A leucine on a helix of the target, the YlxP-like protein, sat at the centre of the site, with lysines and arginines along the same helix and polar loops nearby. The binder was an antibody Fv. All structures and binding effects described here were computed, and however plausible they seem, none was measured.

Target sequence: MWIGWIEFDILLGDVQSLKEKRSVVRPLIAEVKRRFDVSVAEVGDHDQYRRTRLGVGLVAADRAHLVEVLAAVERLVAARPEIELLSARQRELHSED

Starting design: VH: QVQLQESGPGLVKPSETLSLTCTVSGFSVSKYDLHWVRQAPGKGLEWLGVISQDEPPYYNTPFTSRLTISVDTSKNQFSLKLSSVTAADTAVYYCARLYKNVLDHWGQGTLVTVSS VL: EIVLTQSPDFQSVTPKEKVTITCRASQSLYKMLHWYQQKPDQSPKLLIKHASTLDSGIPSRFSGSGSGTDFTLTINSLEAEDAATYYCQQGLSARLTFGQGTKLEIK

A model of the two together, with the target as the first chain:
């Protein structure tokens, strides 16, 4: 079994409140969940108006499929015009490692 | 027309829970980030925490174990509870609204004294 | 935590003089620094937003400047009603922090 994840460090545009941050971040999370069979959560910088970290994870039998899905998620996130993707850190682990 | 007003007991005994309510008018508590700030006598402003609809509250680090901020949208109010109080918690307590990154409206403040 | 350090802590000032108060941040705030005025026994009042924009109804003798880590509040011709404590506040994080305050008194 393969388990993999990717962590995104994201700069948000002109955000001036927690309410406004929610209106940018929640649609992004919903889009990822809608397009891919993955787990998604905000994993850091919750109290920063213009910064967030998203974690995305999945399990798969096949490493090539796992890597392909994570790459597709990264392309979707990087293409969002309202954000700037600062970094993407991908890791994977086989259950017998 | 935007108004905020703090209410609650002015005297609280040590080790008990301080409980305050901010009643607002001219806006809905569900549409703005809402803050609590306090000021000990002769001291500066100290931020306590923030609540926004559909977000968990965020608390100033020293208060994370003692502080609860909540909102009641049906009454258009938000509240503060600070447990296990000591004399160091004696202060004027303010509620305030965040609009476009600034605290544009503040309550008048309420003095809470912690004394035996 | 974003630390804001104001200078001076206290100043005794003659009416009609120019007063300058500084606020230094422990990290860049860009323009997300705001100033509040608090008169004795009153709640704080918003004075200047986003480093340099006066709030509605604030007299033009007040001005603000700066970006990044160094910010200044200026009162060009002090009036008696300006005797108050002034606080800077960072708006970069939802975890707000205030400067320690600058108290102005009239000589």
């Amino acid at each position: 079994m393969w388990i993999g994840w990717i962590e995104f460090d994201i700069l948000l545009g002109d955000v001036q409140s927690l309410k406004e941050k929610r209106s940018v971040v929640r649609p992004l999370i919903a889009e990822v969940k809608r397009r891919f069979d993955v787990s998604v959560a905000e994993v850091g910088d919750h109290d920063q108006y213009r910064r967030t970290r998203l974690g995305v994870g999945l399990v798969a039998a096949d490493r090539a499929h796992l890597v392909e899905v994570l790459a597709a998620v990264e392309r979707l996130v990087a293409a969002r015009p309202e954000i700037e993707l600062l970094s993407a850190r991908q890791r994977e682990l086989h259950s017998e490692d | 027309q935007v108004q905020l007003q703090e209410s609650g007991p002015g005297l609280v005994k040590p080790s008990e829970t301080l409980s305050l309510t901010c009643t607002v008018s001219g806006f809905s508590v569900s549409k703005y980030d809402l803050h609590w700030v306090r000021q000990a006598p002769g001291k500066g402003l100290e931020w306590l925490g923030v609540i926004s609809q559909d977000e968990p509250p965020y608390y100033n680090t020293p208060f994370t174990s003692r502080l609860t901020i909540s909102v009641d949208t049906s009454k258009n109010q938000f509240s503060l509870k600070l447990s296990s109080v000591t004399a160091a918690d004696t202060a004027v307590y303010y509620c305030a609204r965040l609009y476009k990154n600034v605290l544009d409206h503040w309550g008048q403040g309420t003095l809470v004294t912690v004394s035996s | 935590e974003i630390v804001l350090t104001q200078s001076p802590d206290f100043q005794s000032v003659t009416p009609k003089e120019k007063v300058t108060i500084t606020c230094r941040a422990s990290q860049s705030l860009y323009k997300m620094l705001h100033w509040y005025q608090q008169k004795p026994d009153q709640s704080p009042k918003l004075l200047i937003k986003h480093a340099s924009t006066l709030d509605s109804g604030i007299p033009s003798r007040f001005s603000g400047s700066g970006s990044g880590t160094d910010f200044t509040l200026t009162i060009n011709s002090l009036e008696a009603e300006d005797a108050a404590t002034y606080y800077c506040q960072q708006g970069l994080s939802a975890r707000l922090t205030f400067g320690q305050g600058t108290k102005l008194e009239i000589k």

HC and LC mark the binder's heavy and light chains, and residues without either label belong to the target. Numbering runs sequentially along each chain.

## Variant 1: HC 33 and 101, LC 93

HC Asp33Asn, HC Asn101Gly and LC Ser93Thr were together predicted to weaken binding greatly. In the starting design, HC Asp33 had hydrogen-bonded to the backbone of Leu18 and Lys19, HC Asn101 to Gln16, and LC Ser93 to Asp47 and Gln48. The variant could not be placed reliably, so the cause stayed open, and the start remained the working design.

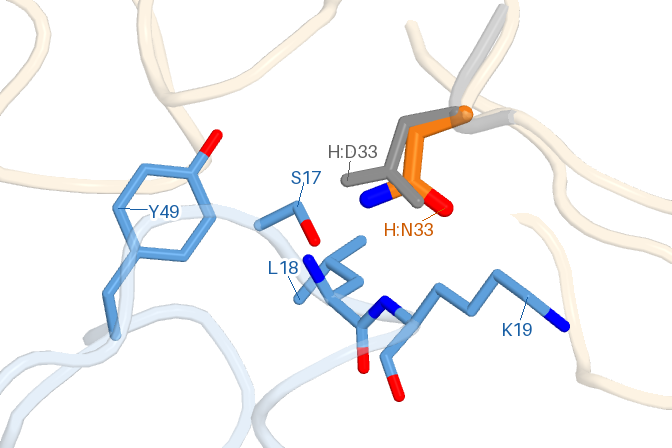
HC Asp33Asn is overlaid on the earlier pose near Ser17, Leu18 and Lys19, with the old side chain gray, the new one orange and target residues blue. These views use one predicted model apiece and draw its polar contacts as dashes; the discussion ignores those that don't recur across predictions.

## Variant 2: LC 32

LC Met32Phe was predicted to strengthen binding and entered the working design. Both side chains lay against Arg50, but a flat aromatic ring probably suited its guanidinium group better than flexible methionine did. The backbone of LC Gly91 also gained a hydrogen bond to Arg50, while HC Asn101 lost its side-chain bond to Gln16.

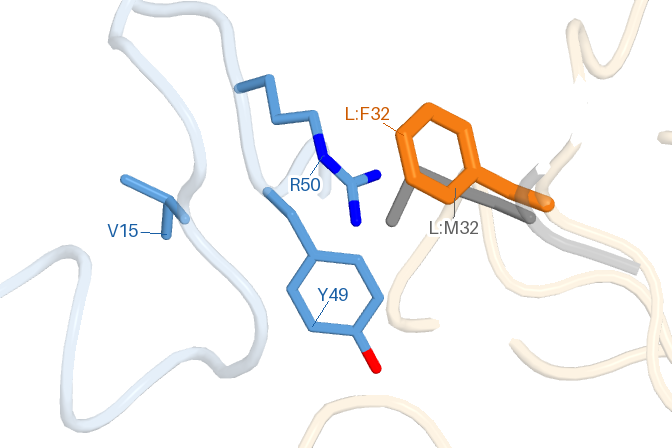
LC Met32Phe is shown with Val15, Tyr49 and Arg50.

## Variant 3: HC 52, 101 and 102

Combining HC Ser52Thr, HC Asn101His and HC Val102Pro left predicted binding about the same, and the variant was not kept. The threonine settled against Lys19 and HC Tyr99 picked up Ser17, Lys19 and Glu20. These gains may have offset the lost contacts of HC 101 with Gln16 and LC Gly91 with Arg50. HC 102 made no lasting contact in either form.

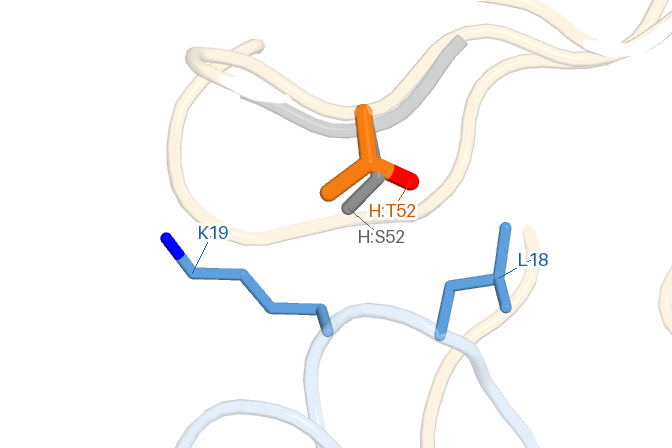
HC Ser52Thr appears beside Leu18 and Lys19.

## Variant 4: HC 30 and 33, LC 92

With HC Ser30Asp, HC Asp33Val and LC Leu92Ser, the Fv was far less likely to bind, by the model, and all were dropped. No dependable complex emerged. HC Ser30 had bonded to Lys19 through its backbone and LC Leu92 had only grazed the target, so the likeliest cause was valine's inability to replace the hydrogen bonds of HC Asp33.

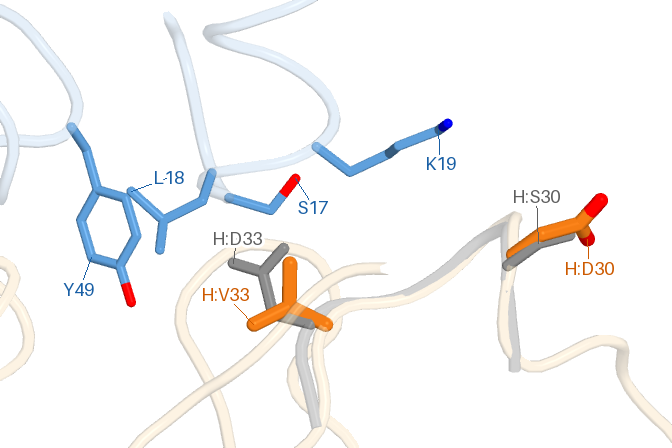
HC Asp33Val and HC Ser30Asp are overlaid on the earlier pose near Ser17, Leu18 and Lys19.

## Variant 5: HC 31, 53 and 58

For HC Lys31Asp, HC Gln53Glu and HC Tyr58Leu, the predicted effect was positive, and all three were carried forward. The new leucine rested on Asp47, giving up the tyrosine's contacts with Leu18 and His46, and HC Asp54 lost its salt bridge to Arg26. Those changes did not explain the gain. The new acids only brushed Lys19 and Arg22, but added negative charge beside this basic helix may have helped at a distance.

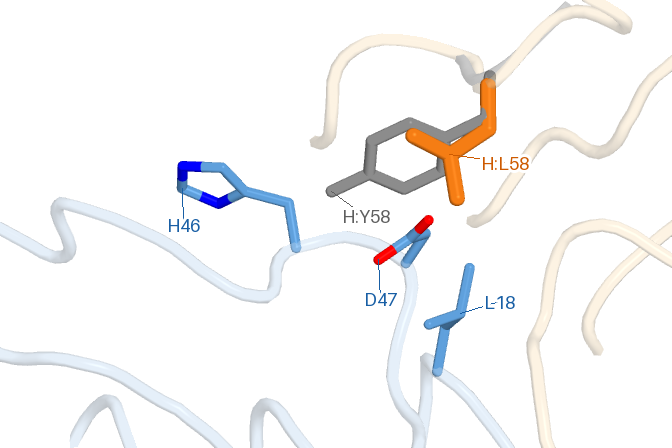
HC Tyr58Leu is shown with Leu18, His46 and Asp47.

## Variant 6: HC 100 and 101

The pair HC Lys100Asn and HC Asn101His was predicted to weaken binding sharply and was set aside. HC Asn100 gained a hydrogen bond to Gln16, and the histidine kept the backbone bond there while reaching Tyr49. However, LC Phe32 came off Arg50. The histidine may have disturbed that corner, although the contacts hardly accounted for so large a loss, and variant 3 had tolerated it in different company.

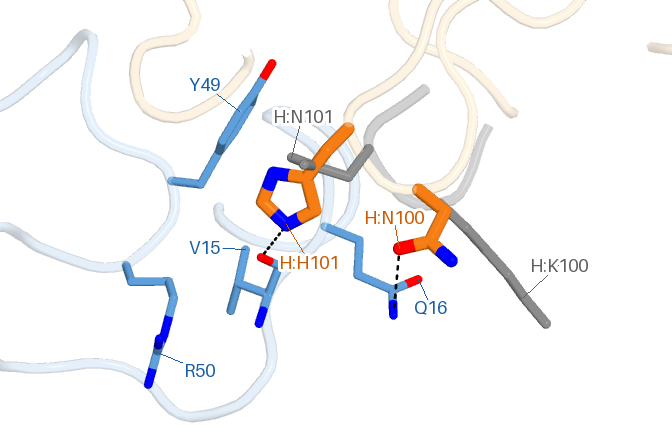
HC Asn101His and HC Lys100Asn appear with Gln16, Tyr49 and Arg50.

## Variant 7: HC 30, LC 93

HC Ser30Ala with LC Ser93Gly had a negative predicted effect, so the working design stood. The alanine preserved the backbone bond to Lys19, whereas the glycine lost the serine's bond to the Asp47 backbone. HC Asn101 also lost its backbone bond to Gln16, though LC Leu92 gained one to Arg50. A missing hydroxyl and a looser LC loop were plausible causes.

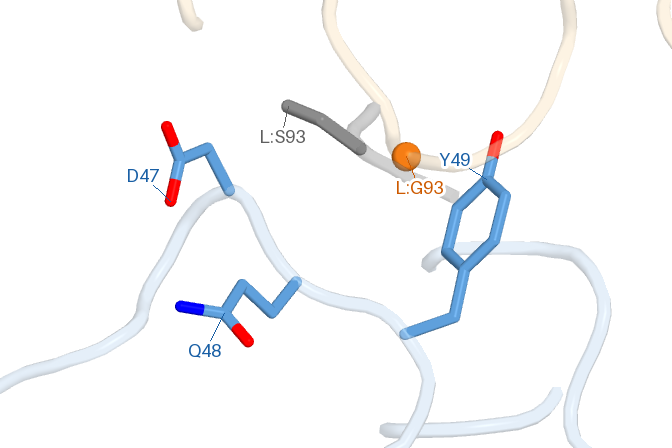
LC Ser93Gly is shown beside Asp47, Gln48 and Tyr49.

## Variant 8: LC 91, 92 and 96

The replacements LC Gly91Glu, LC Leu92Pro and LC Leu96Ile had a neutral predicted effect and were not adopted. The glutamate formed a salt bridge with Arg50, and the proline's backbone bonded to that of Tyr49. Meanwhile, the isoleucine fell out of contact and LC Ser93 lost its bond to Asp47, so the loop seemed to have traded one grip for another.

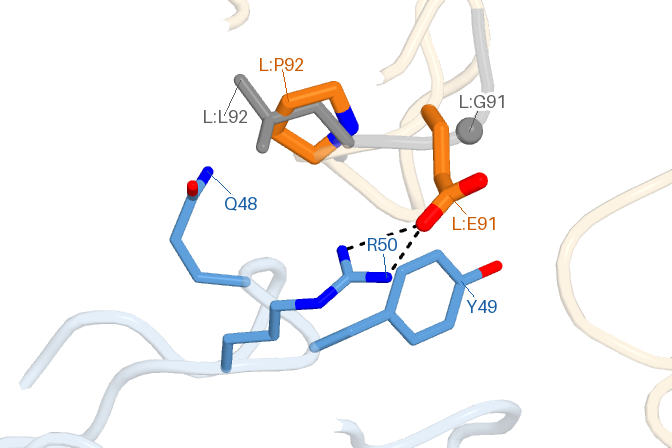
LC Leu92Pro and LC Gly91Glu appear with Gln48, Tyr49 and Arg50.

## Variant 9: HC 50, LC 94

Introducing HC Val50Trp and LC Ala94Trp made binding far less likely, by the model, and neither was retained. Both small residues had lain against Leu18, and LC Ala94 had also fitted against Asp47 and Tyr49. The variant's placement was uncertain, but tryptophans probably overfilled this close-fitting region.

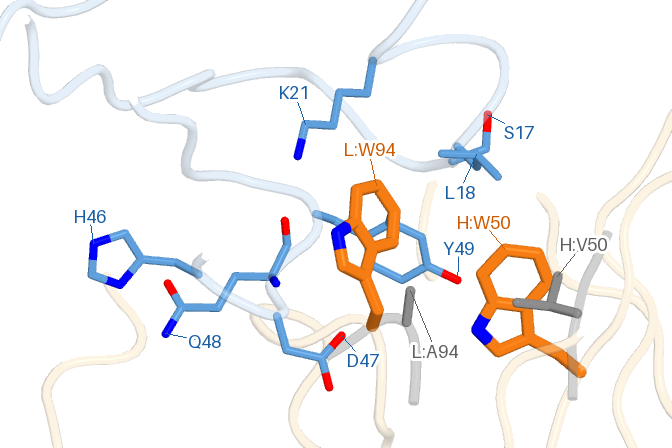
LC Ala94Trp and HC Val50Trp are shown among target residues including Leu18, Asp47 and Tyr49.

## Variant 10: HC 55, LC 92

After HC Glu55Asp and LC Leu92Ile, predicted binding was essentially unchanged, as was the working design. The shorter acid still paired with Arg22 and Arg26, and the isoleucine, like the leucine, only skimmed the Gln48 to Arg50 loop. Neighbouring HC residues rearranged their bonds to the helix with no evident net benefit.

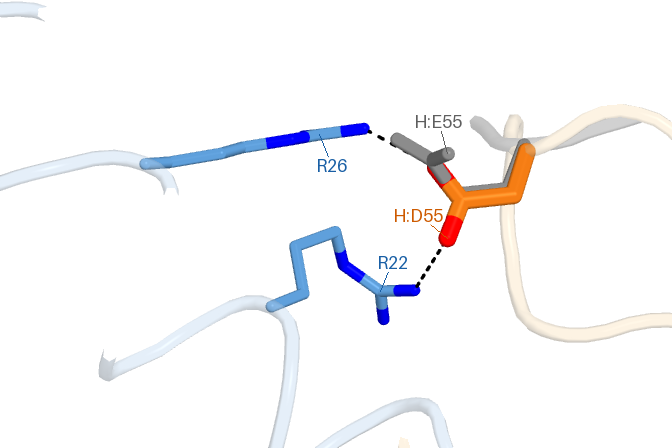
HC Glu55Asp appears with Arg22 and Arg26.

## Variant 11: HC 33

On its own, HC Asp33Ile was predicted to weaken binding severely and was discarded. The model found no trustworthy arrangement for it. The aspartate had nestled against Ser17 and Leu18 while bonding to the backbone of Leu18 and Lys19. Exposed amides at the start of a helix favor a carboxylate partner, a role isoleucine cannot fill. Losing that partner could also explain variants 1 and 4, where even the similarly shaped asparagine lacked the charge.

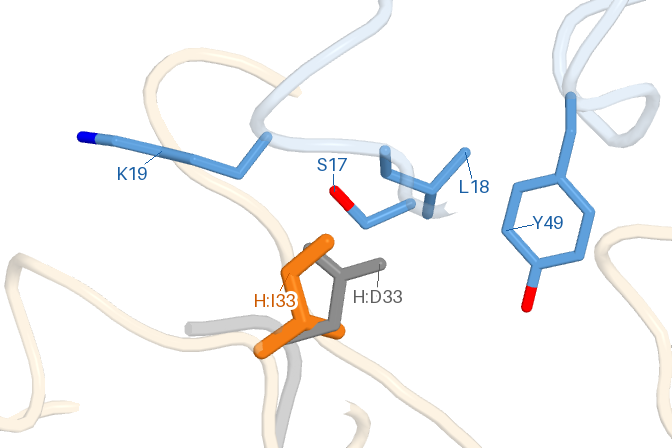
HC Asp33Ile is overlaid on the earlier pose beside Ser17, Leu18, Lys19 and Tyr49.

## Variant 12: HC 50 and 101, LC 94

The predicted effect of HC Val50Leu, HC Asn101Gln and LC Ala94Tyr was strongly negative, and the working design was retained. No reliable structure was available to inspect. As in variant 9, both small residues against Leu18 had grown, which suggested crowding, though a disturbed Gln16 contact at HC 101 could have contributed.

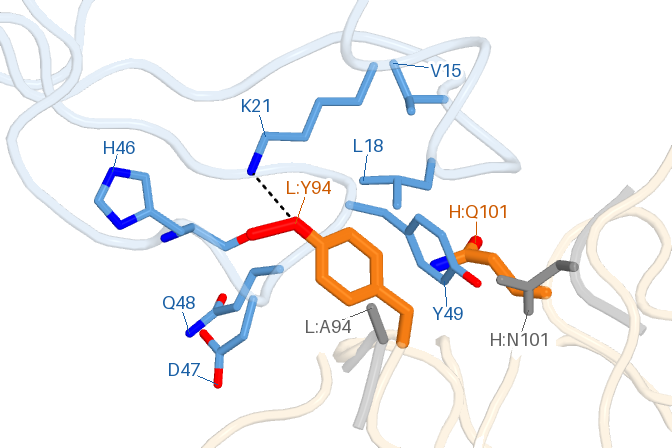
LC Ala94Tyr and HC Asn101Gln are shown with target residues including Val15, Leu18, Asp47 and Tyr49.

## Variant 13: HC 30, LC 32 and 96

A variant carrying HC Ser30Thr, LC Phe32Ile and LC Leu96Lys was about as likely to bind as the working design, by the model, and went no further. The threonine lost the backbone bond to Lys19, and the isoleucine scarcely reached Arg50. Compensation may have come from the lysine's hydrogen bond to Tyr49 and from new bonds of HC Ser52 and HC Glu53 to the helix.

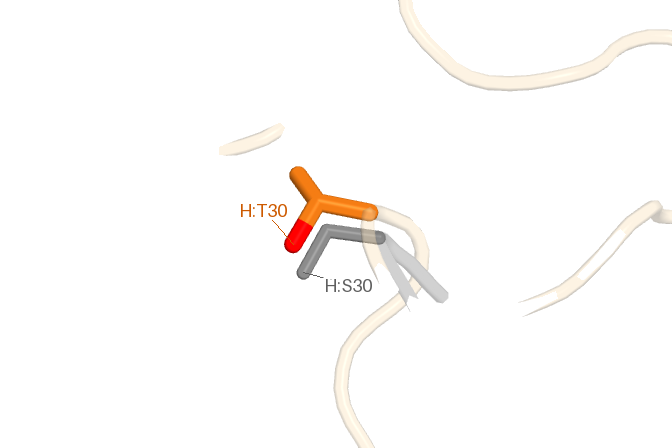
HC Ser30Thr is shown with no target residue near enough to draw.

## Variant 14: HC 32 and 55

Together, HC Tyr32Asp and HC Glu55Arg were predicted to strengthen binding, and both joined the working design. Where the glutamate had paired with Arg22 and Arg26, the arginine bridged to Glu42 on a strand, lying along Lys21 despite their like charges. HC Ser52 gained contacts with Leu18 and Lys19, and HC Glu53 paired with Lys19, while HC Asp54 lost its backbone bond to Arg26. The new pairings may have driven the gain, but HC Asp32, though without steady contact, could have helped through its charge.

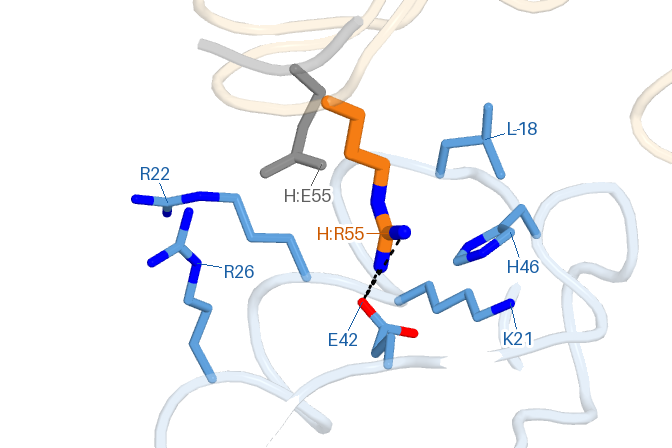
HC Glu55Arg appears with Lys21, Arg22, Arg26 and Glu42.

## Variant 15: HC 33 and 101

HC Asp33Phe plus HC Asn101His had a large negative predicted effect and was rejected. The complex could not be modelled with confidence. Removing the carboxylate from the Leu18 and Lys19 backbone was probably enough, although the histidine may also have upset the contact with Gln16.

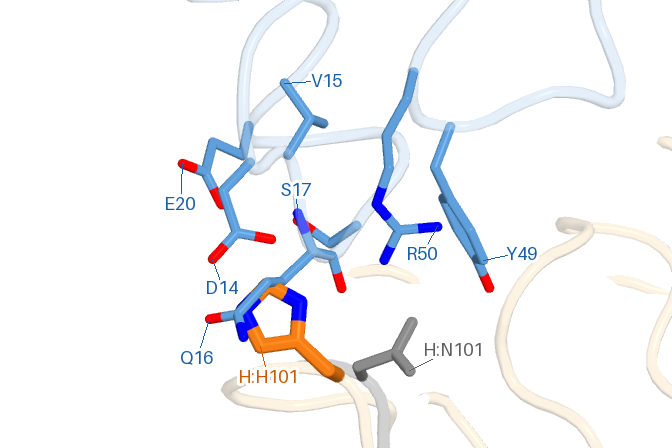
HC Asn101His is overlaid on the earlier pose near Gln16, Ser17, Tyr49 and Arg50.

## The resulting design and the target's preferences

Variant 14 was the best overall, with a confidently modelled interface and predicted binding far stronger than the start's. It carried LC Met32Phe and the HC replacements Lys31Asp, Tyr32Asp, Gln53Glu, Glu55Arg and Tyr58Leu.

Final design: VH: QVQLQESGPGLVKPSETLSLTCTVSGFSVSDDDLHWVRQAPGKGLEWLGVISEDRPPLYNTPFTSRLTISVDTSKNQFSLKLSSVTAADTAVYYCARLYKNVLDHWGQGTLVTVSS VL: EIVLTQSPDFQSVTPKEKVTITCRASQSLYKFLHWYQQKPDQSPKLLIKHASTLDSGIPSRFSGSGSGTDFTLTINSLEAEDAATYYCQQGLSARLTFGQGTKLEIK

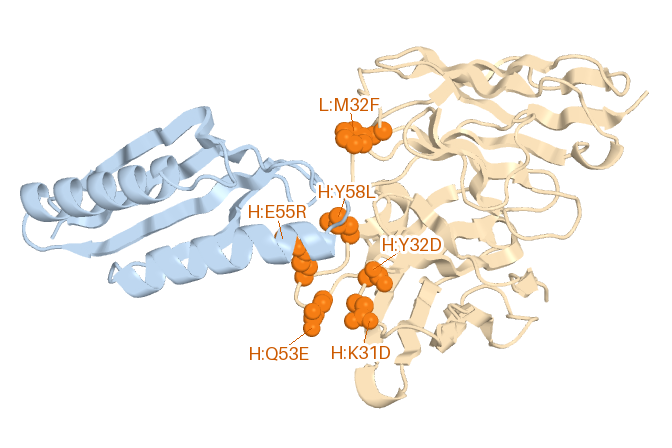
The whole final complex is shown with the target pale blue, the binder pale orange and side chains that differ from the start as orange spheres.

Above all, the predictions favored aspartate at HC 33, facing the backbone of Leu18 and Lys19. They also preferred phenylalanine to methionine at LC 32, against Arg50. Only these preferences were tested by single replacements.

The combined variants pointed to small side chains at HC 50 and LC 94 around Leu18, serine at LC 93 for the Asp47 backbone, and asparagine as the safest choice at HC 101 beside Gln16. They favored acidic HC loops near Lys19 and Arg22, with arginine at HC 55 reaching Glu42. HC Leu98 on Ser17 and the salt bridge from LC Arg95 to Asp47 also supported the modelled interface but were never varied. The predictions argued against replacing HC Asp33, adding bulk around Leu18, or assuming that an extra polar contact would improve the whole interface.